User: The target is a DUF4843 domain-containing protein from Prevotellaceae.

Target sequence: MKRLYSKISFVAITLISLISLSSCHNMPVGYLKAENAGYEPDTLVVYQEVDEYAPQVTDNSPWTSYAIQGVAGTVPITYEFYDVEATEGGDAAAFRQAIQEGTIRLQGSLIQVFYAASKNLPVGRYSISLKVQNEDHSALLPHIFTVIIKKNEFGDWDNGSYGDEDIDYTSLRTK

Starting minibinder: DLKFLYLLKRLYDIAQYLEMLEDSESKNKEKLFKIVKKIAIKTIEEMKEIIDKVKDKKKKKRAIFYIIKIERIINQ

The predicted pose of the binder on its target:
């Protein structure tokens, strides 16, 4: 009888503790301000094709945004992709797949596009919406950043491979 | 040379930033363009003073590419 009451008492205390924790957790703590959030610049230009000397190839260095501005609140503050819309021939589903594969990612608020992603994505404009959050608060950041994928890094200049040939320095010798 | 590598990194960052800004709809676009244009001109001038002495052909070609890209943007 004493052992049975002790087991019932332990289960009841455990259940009450769980209920109490849930009730306390329904009252938000801290703050999150994001109404003035933005990137500056708010656009990233990325290429399907670069030469073998580009940092994206030699160093696996991604095209990277600057850090978001205008977010304040109780730390830690985290960011995640919320939505992607594509225009001008882009493919939002392919962009989302690159996010799932980790070839487009967030490092904090830094949006990073690796060459492994850009070489396989259609040319177009990709409008990104984010979700920003801390423990008890969240906000949506609709259409906060644009990734533009273009065909070729050299497109306007030489239309070709930037190989081992010497470059004409005429534009640099005007002095 | 450490000066060349420093200038190469700055030219890359400037070229990328100007390209981002050119396609941007940011409200501070004109103000930011004026600031970065001044930095770009100074950085290009500094690189032009030393670039003929650079022995690394691959990085030299990248430096020249960044200068051409920057000058195309800032002279529009």
């Amino acid at each position: 009888m004493k052992r049975l009451y002790s087991k019932i008492s332990f289960v009841a205390i455990t259940l009450i503790s769980l209920i109490s924790l849930s009730s306390c957790h329904n009252m938000p703590v801290g703050y999150l301000k994001a109404e003035n959030a933005g990137y500056e610049p708010d656009t990233l230009v990325v290429y399907q094709e670069v030469d073998e000397y580009a940092p994206q190839v030699t160093d696996n260095s991604p095209w990277t945004s600057y850090a978001i501005q205008g977010v304040a609140g109780t730390v830690p503050i985290t960011y995640e992709f919320y939505d992607v819309e594509a225009t001008e021939g882009g493919d939002a589903a392919a962009f989302r797949q690159a996010i799932q594969e980790g070839t487009i990612r967030l490092q904090g608020s830094l949006i990073q596009v690796f060459y492994a992603a850009s070489k396989n994505l259609p040319v177009g404009r990709y409008s990104i919406s984010l979700k920003v959050q801390n423990e008890d608060h969240s906000a949506l950041l609709p259409h906060i950043f644009t990734v533009i994928i273009k065909k070729n890094e050299f497109g306007d200049w030489d239309n070709g491979s930037y190989g081992d040939e010497d470059i004409d320095y005429t534009s640099l010798r005007t002095k | 040379d450490l000066k060349f590598l420093y200038l190469l990194k700055r030219l890359y960052d400037i070229a990328q930033y100007l390209e981002m800004l050119e396609d941007s709809e940011s409200k501070n676009k004109e103000k930011l363009f004026k600031i970065v244009k001044k930095i770009a001109i100074k950085t290009i001038e500094e690189m032009k003073e030393i670039i003929d002495k650079v022995k690394d052909k691959k990085k030299k070609k990248r430096a020249i590419f960044y200068i051409i890209k920057i000058e195309r943007i800032i002279n529009q």

Reply: All structures and binding changes here are computed, not measured, and reflect how a structure prediction model rates each variant's interface.

User: What does Glu25Lys do, in the binder's loop after helix 1?

Reply: It is predicted to be helpful and enters the working design. Both residues hydrogen-bond to target Asp42 through the backbone, and binder Met20 and Ser26 add hydrogen bonds nearby. Removing a negative charge beside that aspartate may help the loop settle.

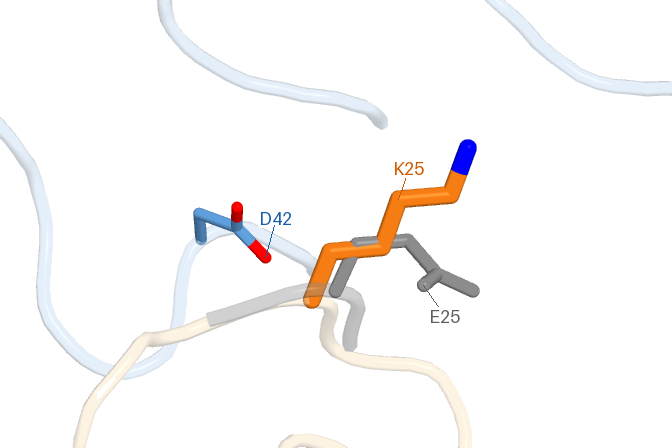
Glu25Lys beside target Asp42, with the old side chain gray, the new one orange and target residues blue. Each close-up shows one of several predicted models, with close polar atoms joined by dashes; the description keeps to bonds found in a majority of the models.

User: And Lys59Tyr, in helix 3?

Reply: This is a predicted gain, and it is carried forward. The lysine has no steady target contact, whereas the tyrosine packs against target Tyr53, plausibly because a ring offers a broad surface to an aromatic partner. Binder Lys61 and Arg62 also reach target Asp158 and Phe154, respectively.

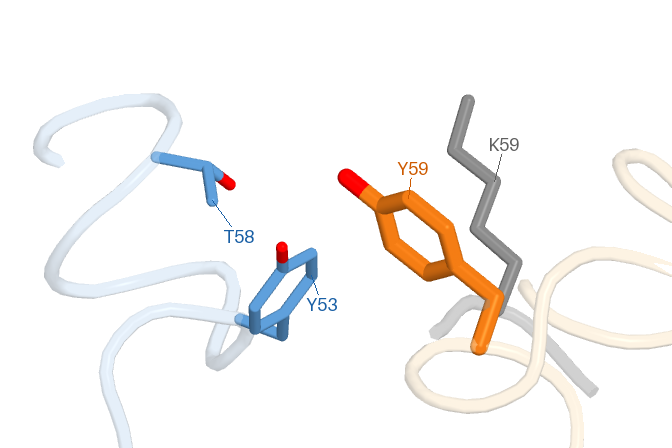
Lys59Tyr with target Tyr53 and Thr58.

User: What about Lys60Arg, next door?

Reply: The candidate is a poorer predicted binder, so lysine stays. Lysine only grazes target Ile167, and arginine finds no steady partner. Binder Tyr59 loses its packing on target Tyr53, suggesting that the bulkier group disturbs its neighbors despite having the same charge.

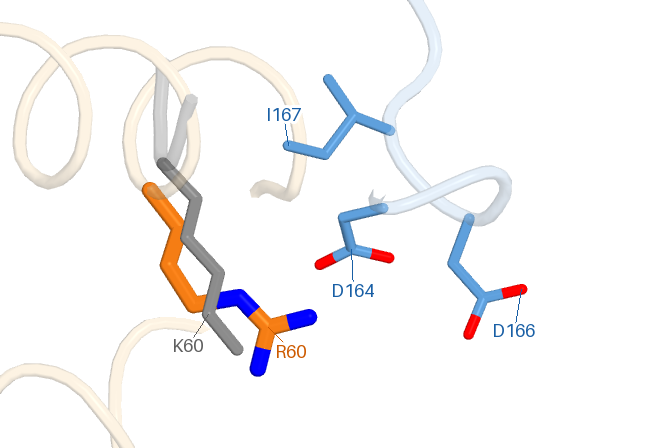
Lys60Arg with target Asp164, Asp166 and Ile167.

User: How does Lys58Ile fare on the same helix?

Reply: It is predicted to be harmful and is dropped. Lysine both rests against target Tyr53 and forms a salt bridge with target Glu52. Isoleucine keeps the packing but cannot pair with the acid, which probably accounts for the loss.

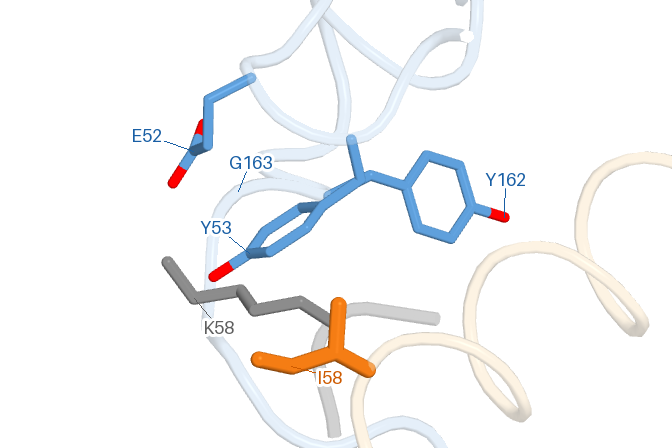
Lys58Ile with target Glu52, Tyr53, Tyr162 and Gly163.

User: Back in the loop, what happens with Lys25Arg?

Reply: Predicted binding is essentially unchanged, and the working design keeps lysine. The backbone hydrogen bond to target Asp42 persists. Since the side chain does not make that bond, either positive residue seems to serve.

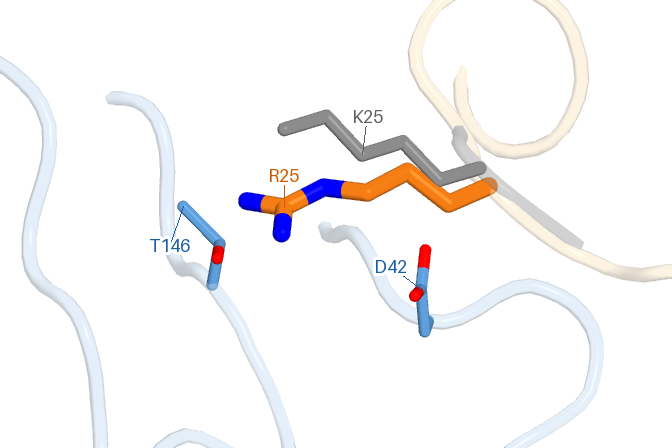
Lys25Arg with target Asp42 and Thr146.

User: What does Glu19Asn do in helix 1?

Reply: It brings a large predicted loss and is set aside. Glutamate lies against target Val45 and Tyr47 and hydrogen-bonds to the latter. Asparagine keeps that bond and the valine contact but no longer packs on the ring. A hydrogen bond alone appears insufficient without glutamate's length or charge.

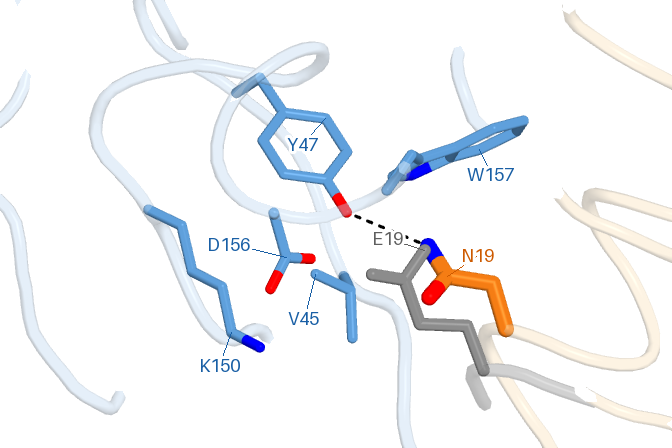
Glu19Asn with target Val45, Tyr47, Lys150, Asp156 and Trp157.

User: And Ile51Lys, in helix 2?

Reply: This substitution is predicted to be harmful, so isoleucine remains. Neither residue touches the target steadily in this comparison, leaving no direct explanation. Binder Lys61 and Arg62 each lose a contact, so the charge may unsettle how the binder's helices sit together.

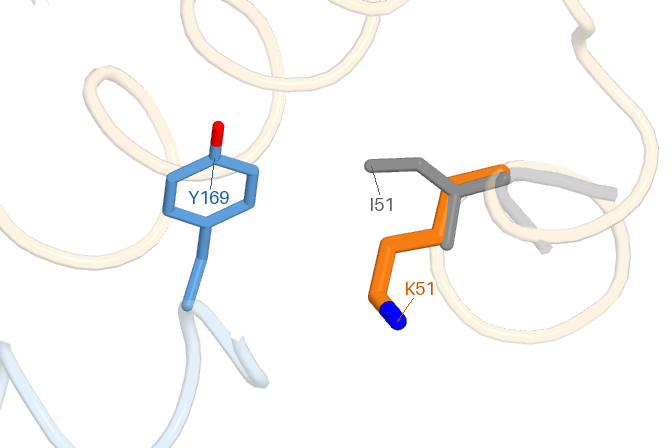
Ile51Lys with target Tyr169.

User: What if position 19 takes alanine, Glu19Ala?

Reply: That makes a far poorer predicted binder, and glutamate stays. Alanine still touches target Val45 but loses both the packing and the hydrogen bond with Tyr47. The binder shifts on the target, and its Ser24 and Ser26 lose contacts. As with asparagine, a shorter, neutral side chain seems unable to anchor this spot.

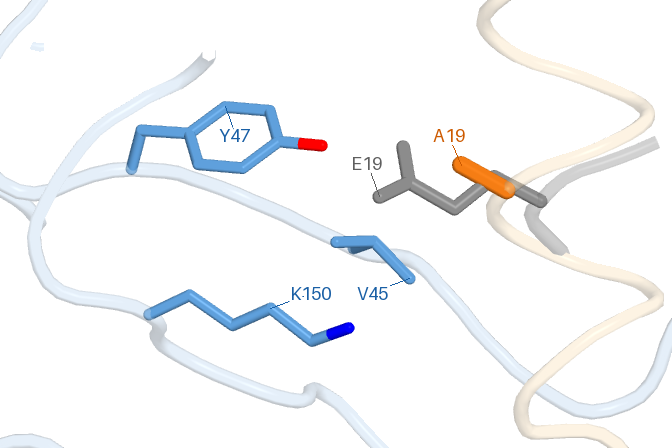
Glu19Ala with target Val45, Tyr47 and Lys150.

User: How about Tyr66Leu in the binder's helix 3?

Reply: It is predicted to be very harmful and is not kept. The tyrosine only brushes target Pro55 and Glu153, while leucine packs on target Phe154. However, binder Lys61 and Phe65 both lose contact with target Trp157. The ring may matter mainly for positioning its neighbors.

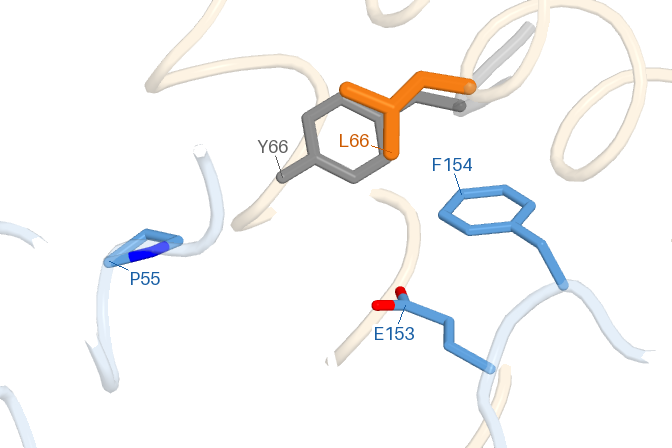
Tyr66Leu with target Pro55, Glu153 and Phe154.

User: What comes of Asp52Glu in helix 2?

Reply: It is predicted to be harmless, with no real gain, so aspartate stays. Aspartate makes only glancing contact with target Tyr169. The longer glutamate packs against it and forms a salt bridge with target Arg173, but those additions do not show in the outcome.

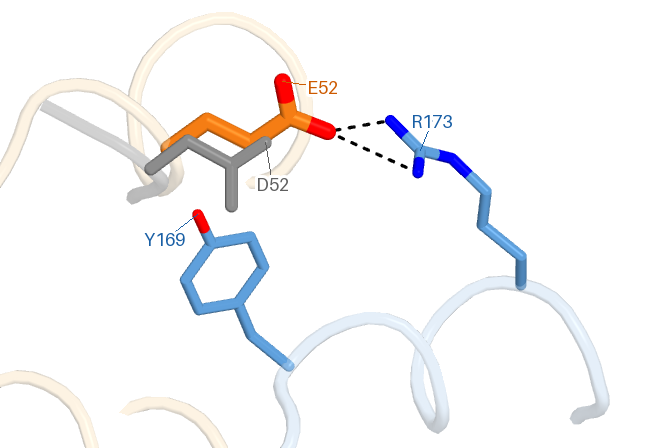
Asp52Glu with target Tyr169 and Arg173.

User: And Tyr12Phe, in helix 1?

Reply: The result is a large predicted loss, and tyrosine is retained. Both rings pack on target Pro55, but phenylalanine lacks the hydroxyl, and the hydrogen bond to target Gln56 disappears. That points to the hydroxyl as an important anchor.

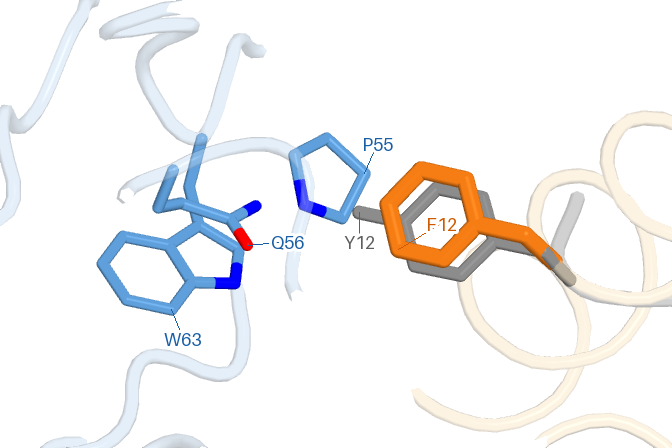
Tyr12Phe with target Pro55, Gln56 and Trp63.

User: What does Tyr12Trp do there?

Reply: This candidate is also a much poorer predicted binder and is discarded. Tryptophan keeps the packing on target Pro55 without bonding to Gln56. Its ring nitrogen can donate a hydrogen bond, but presumably sits in the wrong place to replace the hydroxyl.

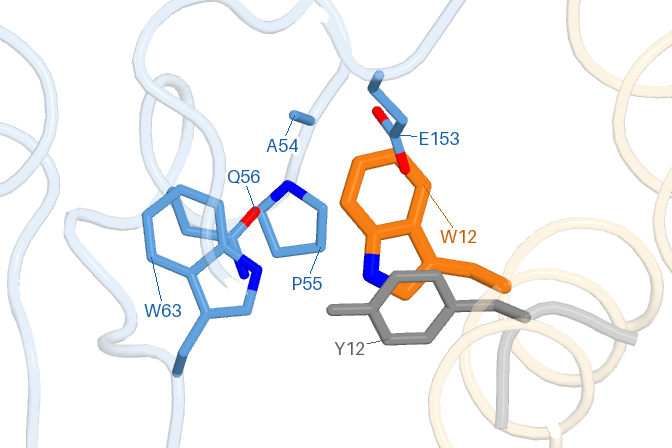
Tyr12Trp with target Ala54, Pro55, Gln56, Trp63 and Glu153.

User: What about Glu71Leu, late in helix 3?

Reply: The prediction is neutral, and glutamate remains. Leucine adds a hydrophobic contact with target Leu172 where glutamate has no steady partner. Meanwhile, binder Ser24 and Asn28 lose hydrogen bonds to the target, which may offset it.

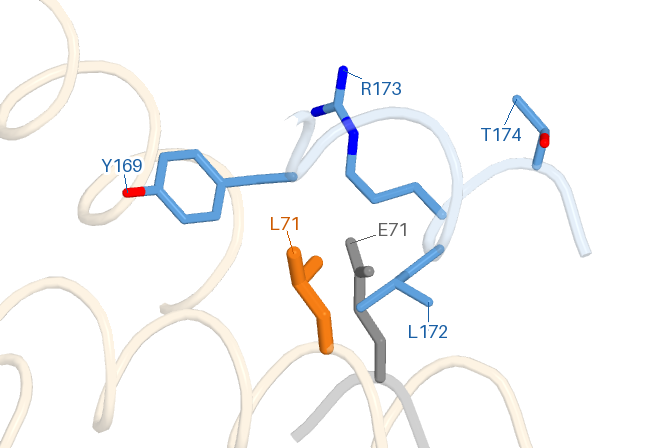
Glu71Leu with target Tyr169, Leu172, Arg173 and Thr174.

User: How does Leu32Glu fare in helix 2?

Reply: It is a predicted loss, so leucine stays. Leucine packs against target Glu40, and the new glutamate gives up that contact. Repulsion between the two acids is a likely reason.

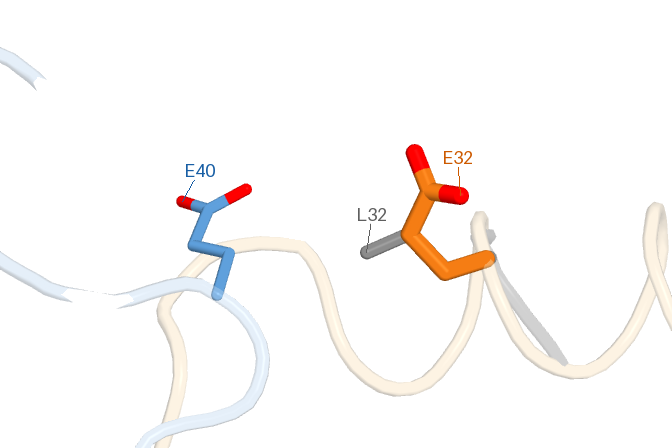
Leu32Glu with target Glu40.

User: And Leu21Trp, in helix 1?

Reply: This one is predicted to be harmful and is left out. Leucine rests on target Pro41, and tryptophan touches both Pro41 and Glu40. Yet binder Tyr17 and Ser24 lose their own packing on that proline, suggesting that the large ring crowds a shared site.

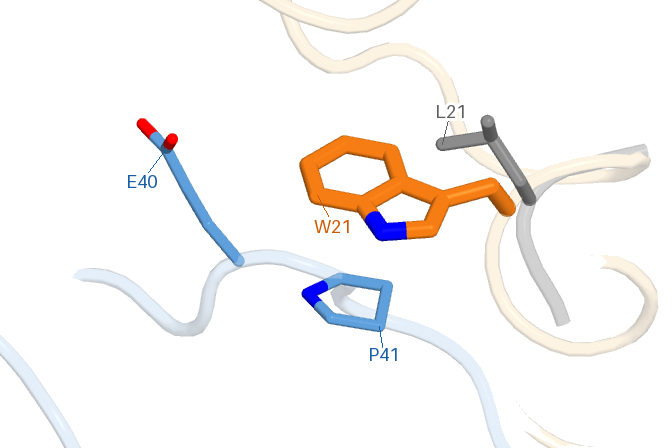
Leu21Trp with target Glu40 and Pro41.

User: What happens with Asp23Glu at the end of that helix?

Reply: The candidate is a better predicted binder and becomes the working design. Just before this substitution, aspartate only packs on target Ile148. Glutamate keeps that contact, adds target Thr43 and Val45, and forms a salt bridge with target Lys150. The extra methylene probably provides the reach, outweighing binder Lys25 coming close to the like-charged target Arg125.

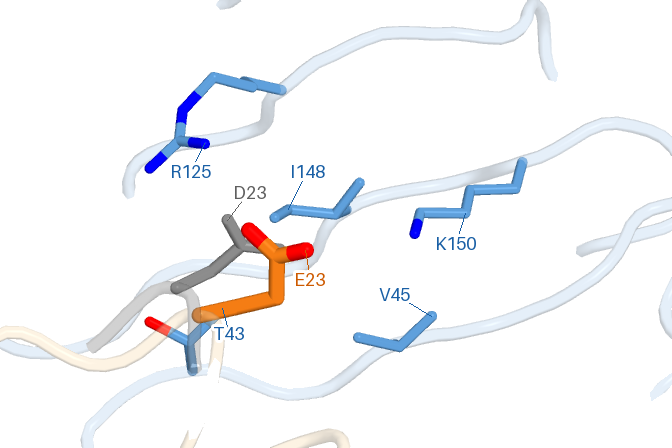
Asp23Glu with target Thr43, Val45, Arg125, Ile148 and Lys150.

User: What does Ile64Met do in helix 3?

Reply: It makes no appreciable predicted difference, so isoleucine stays. Isoleucine packs on target Ile167 and Tyr169. Methionine keeps Tyr169 and trades Ile167 for Trp157 and Leu172, so this hydrophobic patch appears to accept either shape.

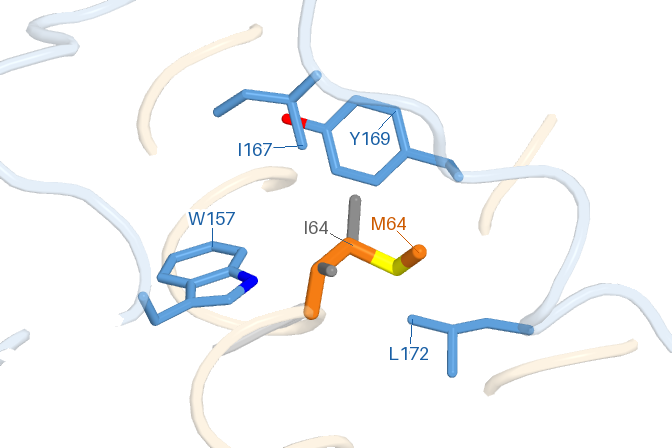
Ile64Met with target Trp157, Ile167, Tyr169 and Leu172.

User: Which design comes out best, and what does this target want from a binder?

Reply: The best carries Glu25Lys, Lys59Tyr and Asp23Glu. It is a far better predicted binder than the start, with a confidently modelled interface.

Final sequence: DLKFLYLLKRLYDIAQYLEMLEESKSKNKEKLFKIVKKIAIKTIEEMKEIIDKVKDKKYKKRAIFYIIKIERIINQ

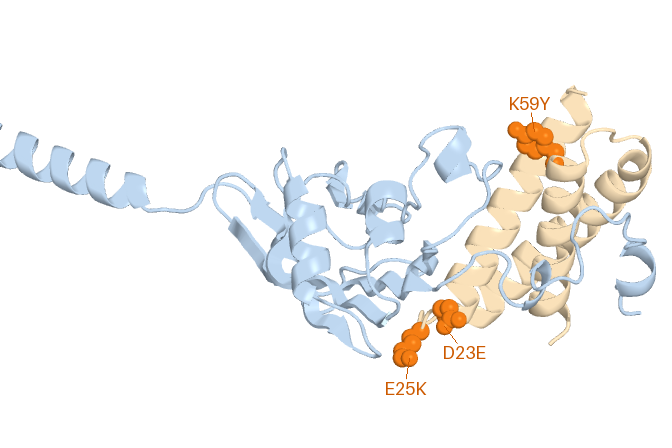
The final complex, with the target pale blue, the binder pale orange and side chains that differ from the start as orange spheres.

On binder helix 1, the predictions favor tyrosine at 12, packing on target Pro55 and bonding to Gln56, and glutamates at 19 and 23, reaching target Tyr47 and Lys150, respectively. They prefer leucines at binder positions 21 and 32, against target Pro41 and Glu40, and lysine or arginine at 25, beside target Asp42.

On helix 3, they favor binder Lys58 and Tyr59 against target Tyr53, tyrosine at 66, and isoleucine or methionine at 64. Binder Arg62 pairs with target Asp51 and Glu153, while binder Phe65 and Ile68 cover target Trp157, though those positions are not varied here.

The predictions argue most strongly against shortening and neutralizing binder Glu19 or replacing binder Tyr12 or Tyr66. They also disfavor acids at binder positions 25 and 32, tryptophan at 21, lysine at 51, isoleucine at 58 and arginine at 60. Added contacts alone bring no assured predicted gain, especially when neighboring residues lose theirs.